The target is a 4-oxalocrotonate tautomerase-like domain-containing protein from Alphaproteobacteria.

Target sequence: MPLISINYASQRRSPSLKKDIAETVTALTARILGKDPKVTAVIVAEADPANWFAGGASLAEQGLASYWIDVHVTEGTNTKDEKAAYLTAVFAAMTELIGPLHHETYLHVDEVKADAYGFGGLSQERRYIAARLDVPLQRGAA

Starting nanobody, numbered sequentially along the chain: QVQLQESGGGLVQPGGSLRLSCAASGTTSGLLIAGWYRQAPGKERELVASILTESVRRYAESVEGRFTISRDNVKNTLYLQMNSLKPEDTAMYYCRDFVYGSWGQGTQVTVSS

The two are predicted to dock like this:
Amino acid sequence: MPLISINYASQRRSPSLKKDIAETVTALTARILGKDPKVTAVIVAEADPANWFAGGASLAEQGLASYWIDVHVTEGTNTKDEKAAYLTAVFAAMTELIGPLHHETYLHVDEVKADAYGFGGLSQERRYIAARLDVPLQRGAA
Amino acid sequence: QVQLQESGGGLVQPGGSLRLSCAASGTTSGLLIAGWYRQAPGKERELVASILTESVRRYAESVEGRFTISRDNVKNTLYLQMNSLKPEDTAMYYCRDFVYGSWGQGTQVTVSS
């Protein structure tokens, strides 16, 4: 149910890097935000460090890495302390994975109302209500 | 603040094995991402192994195939299994939490006949 978009730029190249990033961020999302890895979707995209600018210069010129991560979760399901710990842990993990990070490196925990997002064609609110009432999930005939 | 305490060091003959432990306290999430460093006399402290997930583990070239990093999330303990030890593995070994940057006090490993 979390949707995670990971954009990164790294001076490092490795065949396993994208997989390691996806696995590590999924694990931190589970351990810190309490999200089930089985229903977590992650997209990992690499950007060219020569095309990524921070502080007025490219990352390639600076010899640095960076990321922009968006994590979509249902509103009201995570505390301030959980979100703060998550930002810190992801920064430390990505430093290990892609090297020294520019300070302009961003993670957003985007909290979305339960009726305004979903997966598998069902809103999070519908899934919540079905679980509380112990009834099967039903998709409309359309 | 994470508090780290290493143990399991000692004197061992070449080809022997040791298992280092690092007990963590002062964290509600446990050791999330962590590693082992070592420092030999007159040398800089170097990363030996790190663990990000059960499947994402990294090793220095000099120890790959001989050392294994692991952790027990129930006991909140990081381990370093060291096999086929060589005299050049002699060093003070330190545990580090990567999230908060905390260090342990170190445990001495000495490999000699």
């Amino acid at each position: 149910m979390p949707l995670i978009s990971i954009n990164y730029a790294s001076q490092r190249r490795s065949p396993s890097l994208k997989k390691d990033i996806a696995e590590t961020v999924t694990a931190l999302t589970a351990r810190i935000l309490g999200k089930d890895p089985k229903v977590t979707a992650v997209i990992v995209a690499e950007a060219d460090p020569a095309n990524w600018f921070a502080g007025g210069a490219s990352l390639a010129e600076q010899g640095l890495a960076s990321y922009w991560i968006d994590v979509h979760v249902t509103e009201g399901t995570n505390t301030k302390d959980e979100k703060a710990a998550y930002l810190t842990a992801v920064f430390a993990a990505m430093t290990e994975l892609i090297g020294p990070l520019h300070h302009e490196t961003y993670l957003h925990v985007d909290e979305v109302k339960a009726d305004a997002y979903g997966f598998g064609g069902l809103s999070q609110e519908r899934r919540y209500i079905a679980a509380r009432l112990d009834v099967p999930l039903q998709r409309g005939a359309a | 603040q994470v508090q780290l305490q290493e143990s399991g060091g000692g004197l061992v003959q070449p080809g022997g094995s040791l298992r280092l432990s690092c007990a963590a306290s002062g964290t509600t999430s446990g050791l999330l991402i962590a590693g082992w460093y070592r420092q030999a006399p007159g040398k800089e402290r170097e990363l030996v192994a790190s663990i990000l997930t059960e499947s994402v583990r990294r090793y220095a070239e000099s120890v790959e195939g001989r050392f294994t990093i692991s952790r027990d999330n129930v006991k909140n303990t990081l381990y370093l299994q060291m096999n086929s030890l060589k005299p050049e593995d002699t060093a003070m070994y330190y545990c580090r939490d990567f999230v908060y940057g905390s260090w342990g006090q170190g445990t001495q490993v000495t490999v000699s006949s």

All structures and binding effects here are computed estimates that only experiments could confirm.

The first variant makes I33->V in the binder's CDR1 and T53->S in CDR2. I33 rests on target A92 and A93, while T53 lies against target E23 and T24 and hydrogen-bonds to E23. Predicted binding is essentially unchanged, so the starting design remains the incumbent. The shorter side chains give up the A92 contact and the E23 bond, but binder framework residue N73 gains a hydrogen bond to target R31, which may compensate.

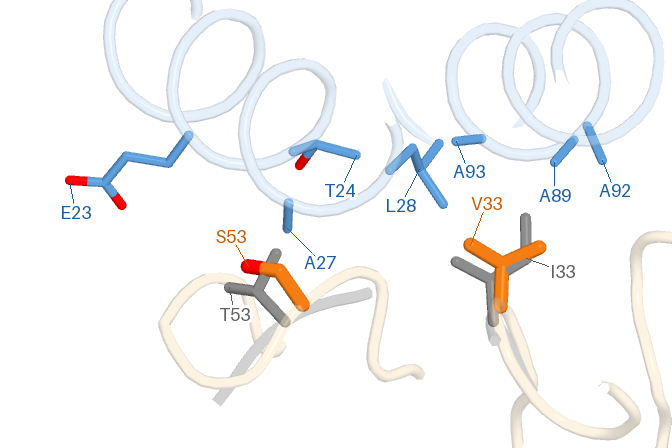
I33->V and T53->S near target E23, T24, A92 and A93, with old side chains gray, new ones orange and target residues blue. Only one of the repeated predictions is pictured each time, with dashes for its possible hydrogen bonds; some don't hold up in repeat predictions, and the text doesn't count them.

Next come S29->W, L31->W and L32->E in CDR1, with F98->R in CDR3. S29 hydrogen-bonds through its backbone to target R31, which binder L31 only grazes. L32 sits against target R31 and I32, and F98 against target E96. The combination is predicted to weaken binding. E32 and R98 form salt bridges with R31 and E96, but neither tryptophan finds a steady contact, and binder T53 loses E23. The new charge pairs may not repay the cost of shedding water.

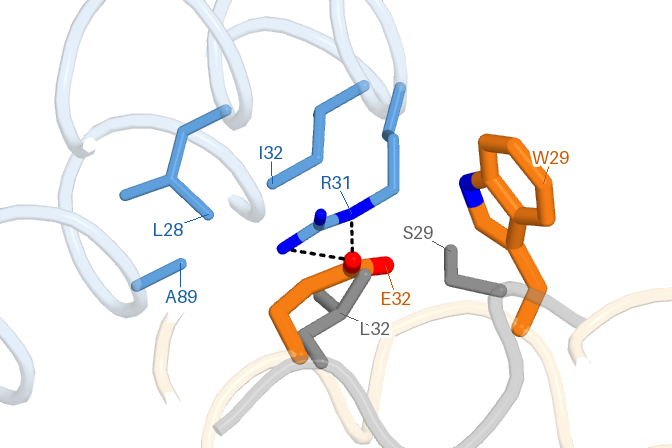
L32->E and S29->W, with target L28, R31 and I32.

I33->V and T53->S return, joined by G30->R and V99->I. Binder G30 has no lasting contact, V99 touches target A89, and I33 and T53 meet the A92/A93 and E23/T24 patches as before. Predicted binding is improved, and this variant becomes the incumbent. R30 hydrogen-bonds to the backbone of target R31 despite their like charges, I99 stays on A89, V33 touches target L28 and A93, and the N73 bond reappears. Since the repeated pair was neutral alone, the gain probably involves R30, I99 or both.

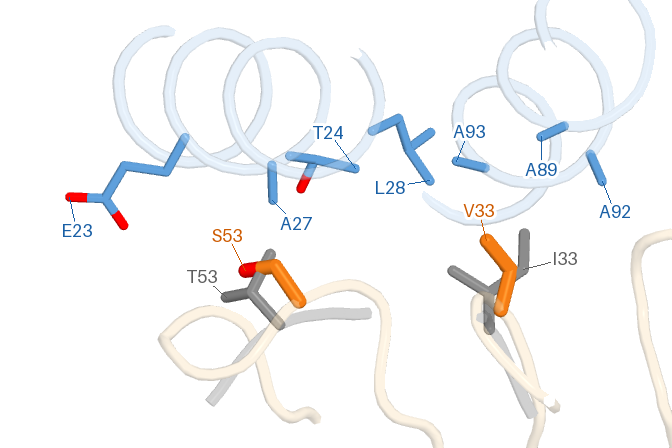
I33->V and T53->S, with target E23, T24, L28 and A93.

The following variant combines L32->R, S55->L, R58->S and F98->Y. L32 covers target L28, R31 and I32. In CDR2, S55 hydrogen-bonds to target E23 and R58 to the backbone of target E96, a residue that F98 also touches. These edits are predicted to destabilize the complex severely, and no reliable pose emerges. Plausibly, both CDR2 bonds are lost while R32 brings positive charge to a greasy patch beside a target arginine.

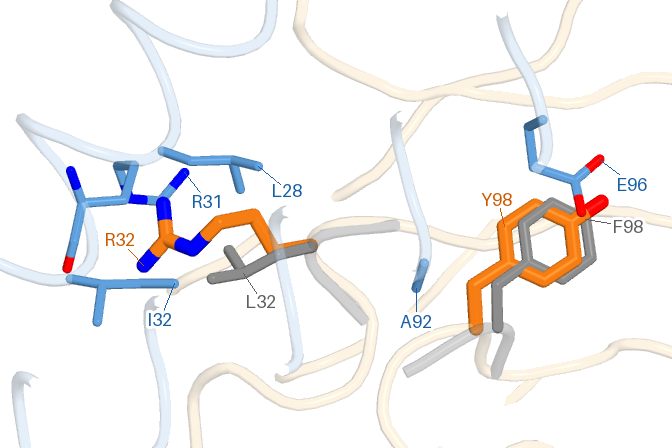
L32->R and F98->Y laid onto the incumbent's pose, near target L28, R31, I32 and E96.

R30->E, L32->F, F98->H and I99->W alter CDR1 and CDR3 together. The old residues supply the bond to target R31's backbone, the cover over target L28 and I32, and the contacts with target E96 and A89. Predicted binding is sharply reduced, with the binder's placement uncertain. Large rings at 32 and 99 may not fit against the target's helices, though no edit is tested alone.

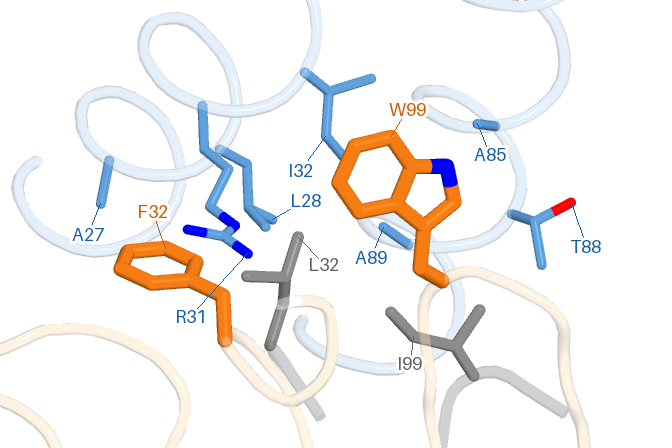
L32->F and I99->W, with target L28, R31, I32 and A89.

Another variant carries R30->S, S53->K, V56->H and R58->A. The two arginines bond to the backbone at target R31 and E96, S53 skims target E23, T24 and A27, and V56 leans on target D20. The set is predicted to impair binding greatly and yields no trustworthy pose. Short replacements probably cannot reach the backbone as the arginines do, and lysine may crowd position 53.

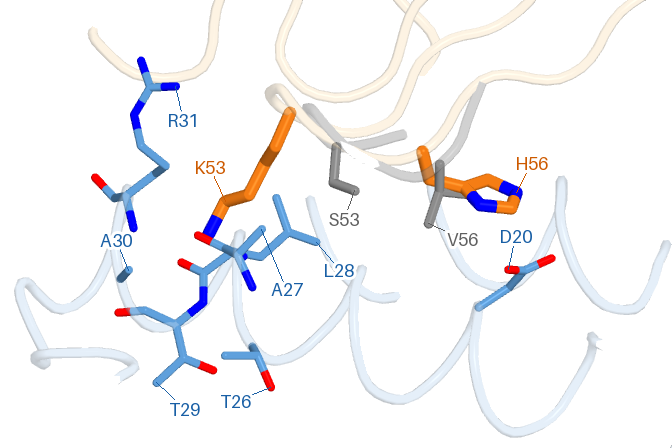
V56->H and S53->K superimposed on the incumbent's pose, near target D20, A27 and L28.

L52->Y and I99->K replace two aliphatic residues, the first nestled against target E96 and L97, the second against target A89. The pair is predicted to weaken binding drastically, leaving no dependable pose. Tyrosine may be too large for the leucine's space, and lysine would put a charge against an alanine, which cannot balance it.

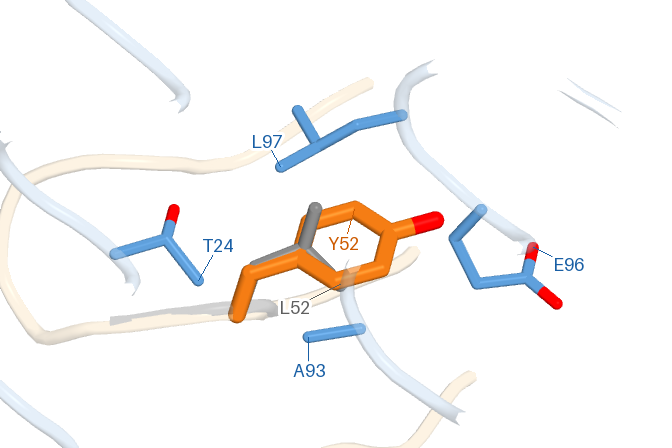
L52->Y placed on the incumbent's pose, with target T24, A93, E96 and L97.

V33->Y, S53->P, R58->Y and F98->L follow. V33 contacts target L28 and A93, S53 lightly meets the target helix around T24, and both R58 and F98 engage target E96. Predicted binding is much reduced, and the binder has no settled position. Proline could distort CDR2 and Y58 could forfeit the arginine's hydrogen bond, but the effects cannot be separated.

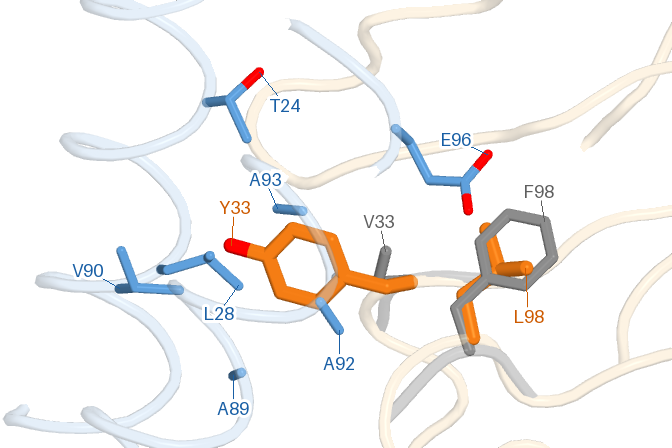
V33->Y and F98->L overlaid on the incumbent's pose, near target L28, A92, A93 and E96.

The next variant pairs T28->D with F98->L. Binder T28, in CDR1, has no steady partner, while F98 lies on target E96. Together the edits are predicted to stabilize the complex, and both pass into the new incumbent. D28 also stays clear of the target and L98 keeps the E96 contact, but binder R58 now forms a salt bridge with E96 and V33 reaches target A92. The smaller leucine may let its neighbors settle closer, although an indirect contribution from D28 is possible.

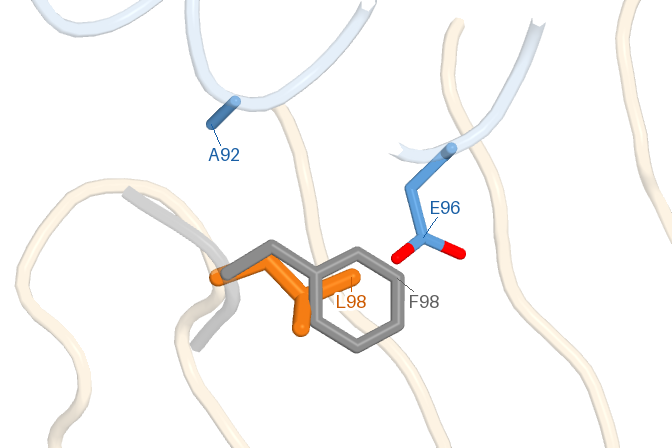
F98->L beside target A92 and E96.

S53->A and L98->Y change the serine that brushes target E23, T24 and A27 and the leucine on target E96. Predicted binding is reduced. A53 fits against target A27 and L28, and binder E54 gains a salt bridge with target R31. Y98 still touches E96, but the R58 salt bridge disappears. Restoring a ring at 98 may undo the arrangement that leucine allows.

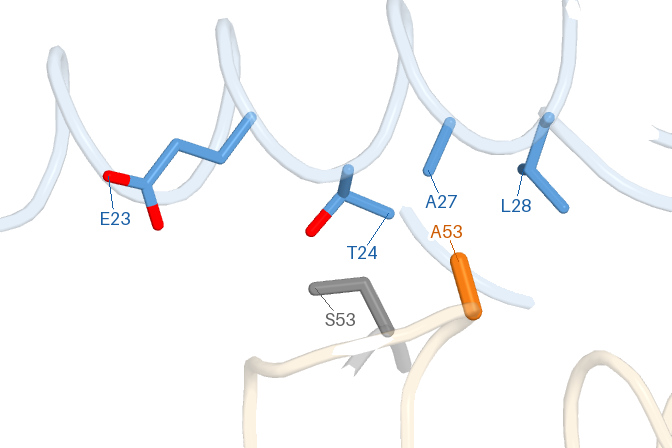
S53->A, with target E23, T24, A27 and L28.

In V33->Y with L98->H, the outgoing valine touches target L28, A92 and A93, and the leucine touches target E96. This variant is predicted to impair binding. Y33 adds hydrogen bonds to E96 and to the backbone of A92 and A93, and binder D28 pairs with target R31. However, H98 hardly reaches E96, and binder L32 loses target I32. The extra polar bonds may come at the expense of a close nonpolar fit.

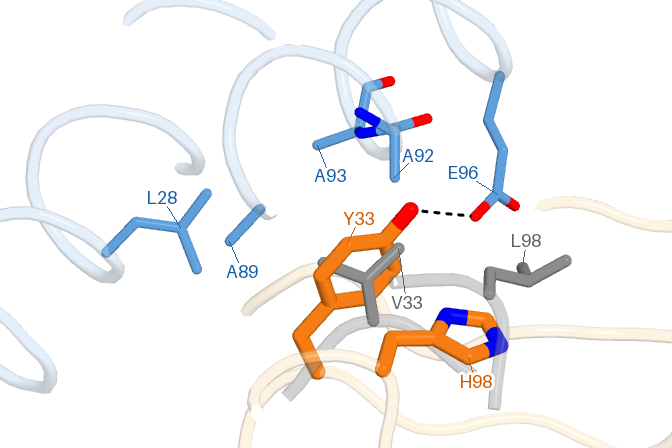
V33->Y and L98->H, with target L28, A92, A93 and E96.

R30->E, S55->R, I99->T and Y100->S span all three binder loops. R30 bonds to target R31's backbone, S55 bonds to target E23, I99 now covers target T88 and A89, and Y100 just grazes target A85. The edits are predicted to destabilize the complex. E30 and R55 make salt bridges with R31 and E23, and T99 keeps the isoleucine's partners, but S100 has no stable contact and R58 loses its bridge to E96. Matching charges at these sites apparently does not offset the other changes.

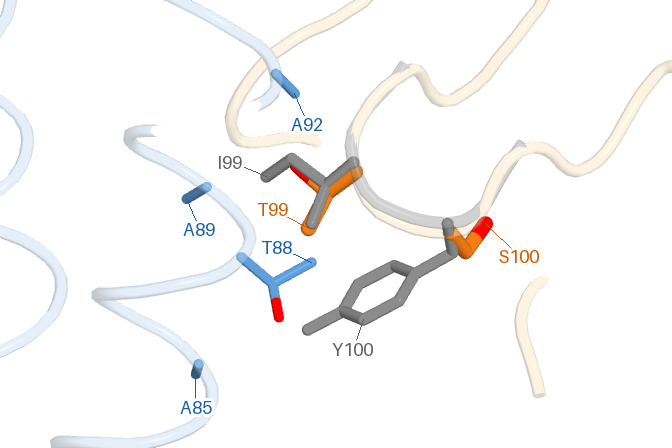
I99->T and Y100->S, with target A85, T88 and A89.

S50->Y and S53->L enlarge two CDR2 serines. In the incumbent, S50 hydrogen-bonds to target E96, and S53 sits lightly on target E23, T24 and A27. Predicted binding falls steeply, with no credible pose. A light contact need not mean spare room, and either larger side chain could push the loop off the target.

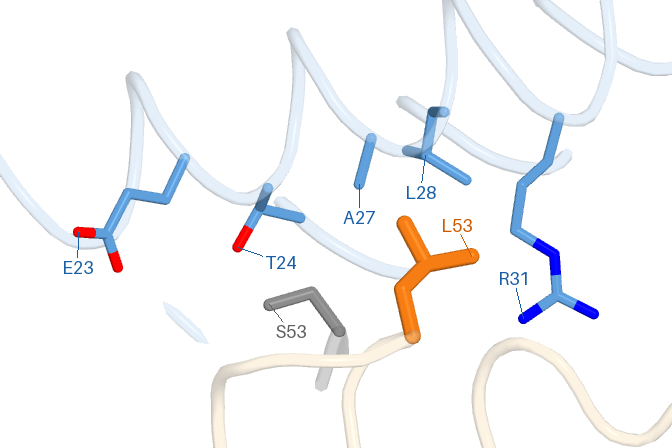
S53->L near target E23, T24, A27 and L28.

A further variant introduces R30->T, L52->N, S53->Y and V56->R. R30 holds target R31's backbone, L52 lies among target T24, E96 and L97, S53 skims the helix near target A27, and V56 meets target D20. They are predicted to weaken binding severely, and the pose is unresolved. Likely liabilities are a polar amide in the leucine's place and a bulky ring at 53.

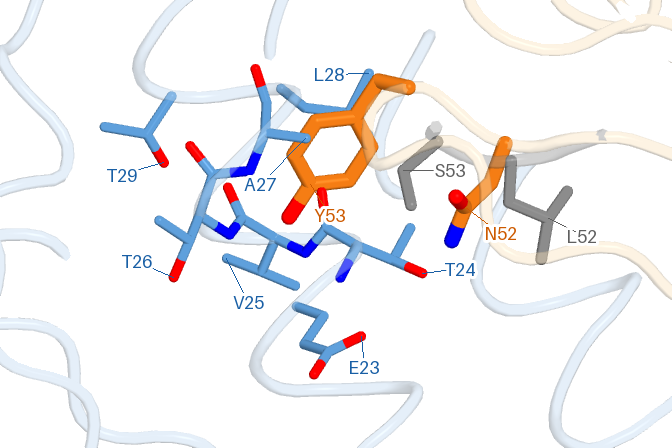
S53->Y and L52->N laid onto the incumbent's pose, near target E23, T24, A27 and L28.

L32->I and L98->V are chemically conservative edits to the leucines resting on target R31 and I32 and on target E96. Predicted binding is greatly reduced. The binder's new isoleucine touches R31 but misses target I32, and V98 shifts from E96 to target A92. Also gone are the R58 salt bridge, V33's contact with A92 and I99's with target T88. Both replacements branch next to the backbone, which suggests that shape matters here as well as hydrophobicity.

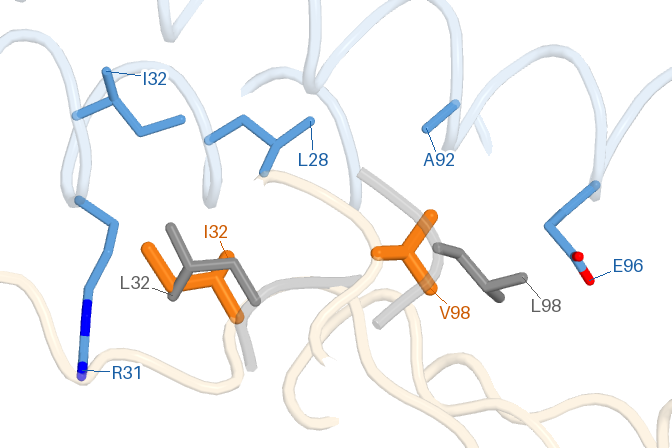
L32->I and L98->V, with target R31, I32, A92 and E96.

With L32->K, L52->P, S53->H and I99->K, a variant replaces the residues on target R31/I32, T24/E96/L97, E23/T24/A27 and T88/A89, respectively. The result is predicted to destabilize the complex heavily, and no convincing pose is found. Lysines on largely nonpolar patches and a proline within CDR2 could each contribute.

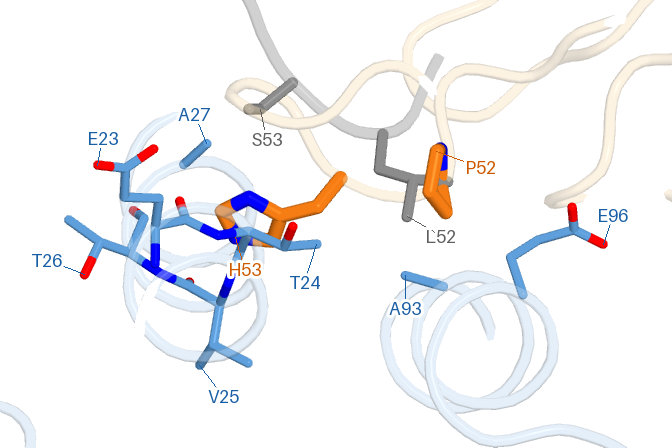
L52->P and S53->H set onto the incumbent's pose, near target T24, A27, A93 and E96.

S50->N, S55->G, R58->N and L98->K center on the target's glutamates. S55 bonds to E23, while S50, R58 and L98 all engage E96. The combination is predicted to impair binding profoundly, leaving the pose undetermined. Lysine could in principle pair with E96, but it probably cannot replace the combined hydrogen bonding, salt bridge and nonpolar contact.

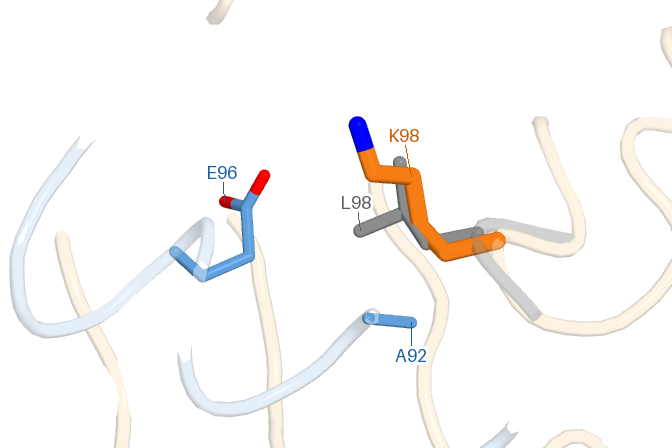
L98->K overlaid on the incumbent's pose, beside target A92 and E96.

The best design overall carries T28->D, G30->R, I33->V, T53->S, F98->L and V99->I. Its interface is confidently modelled, and its predicted binding is greatly improved over the start.

Final sequence: QVQLQESGGGLVQPGGSLRLSCAASGTDSRLLVAGWYRQAPGKERELVASILSESVRRYAESVEGRFTISRDNVKNTLYLQMNSLKPEDTAMYYCRDLIYGSWGQGTQVTVSS

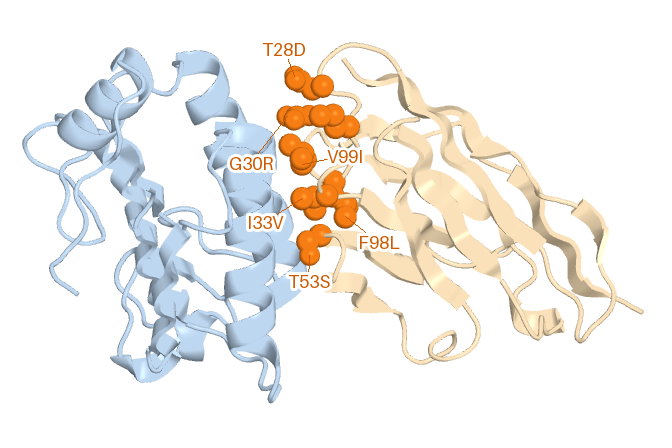
The whole final complex, with the target pale blue, the binder pale orange and side chains that differ from the start as orange spheres.

The predictions favor a binder that lays moderately sized aliphatic side chains on the target's helices. That means leucine at 32 against target R31 and I32, valine at 33 on target L28, A92 and A93, leucine at 52 among target T24, E96 and L97, and isoleucine at 99 on target T88 and A89. Target E96 is the polar hub, best served by binder S50 for a hydrogen bond, R58 for a salt bridge and L98 for nonpolar contact. Around these, binder R30 and N73 hydrogen-bond to target R31, S55 bonds to target E23, and V56 rests on target D20. Position 53 appears to need a small residue such as serine or threonine.

The predictions disfavor bulk at 50 and 53, aromatic or charged replacements at the aliphatic sites, and exchanging the leucines at 32 and 98 together for beta-branched residues. Added salt bridges do not rescue variants that lose existing contacts. Because every variant changes several residues at once, these preferences are inferences from combinations and are less certain for any single position.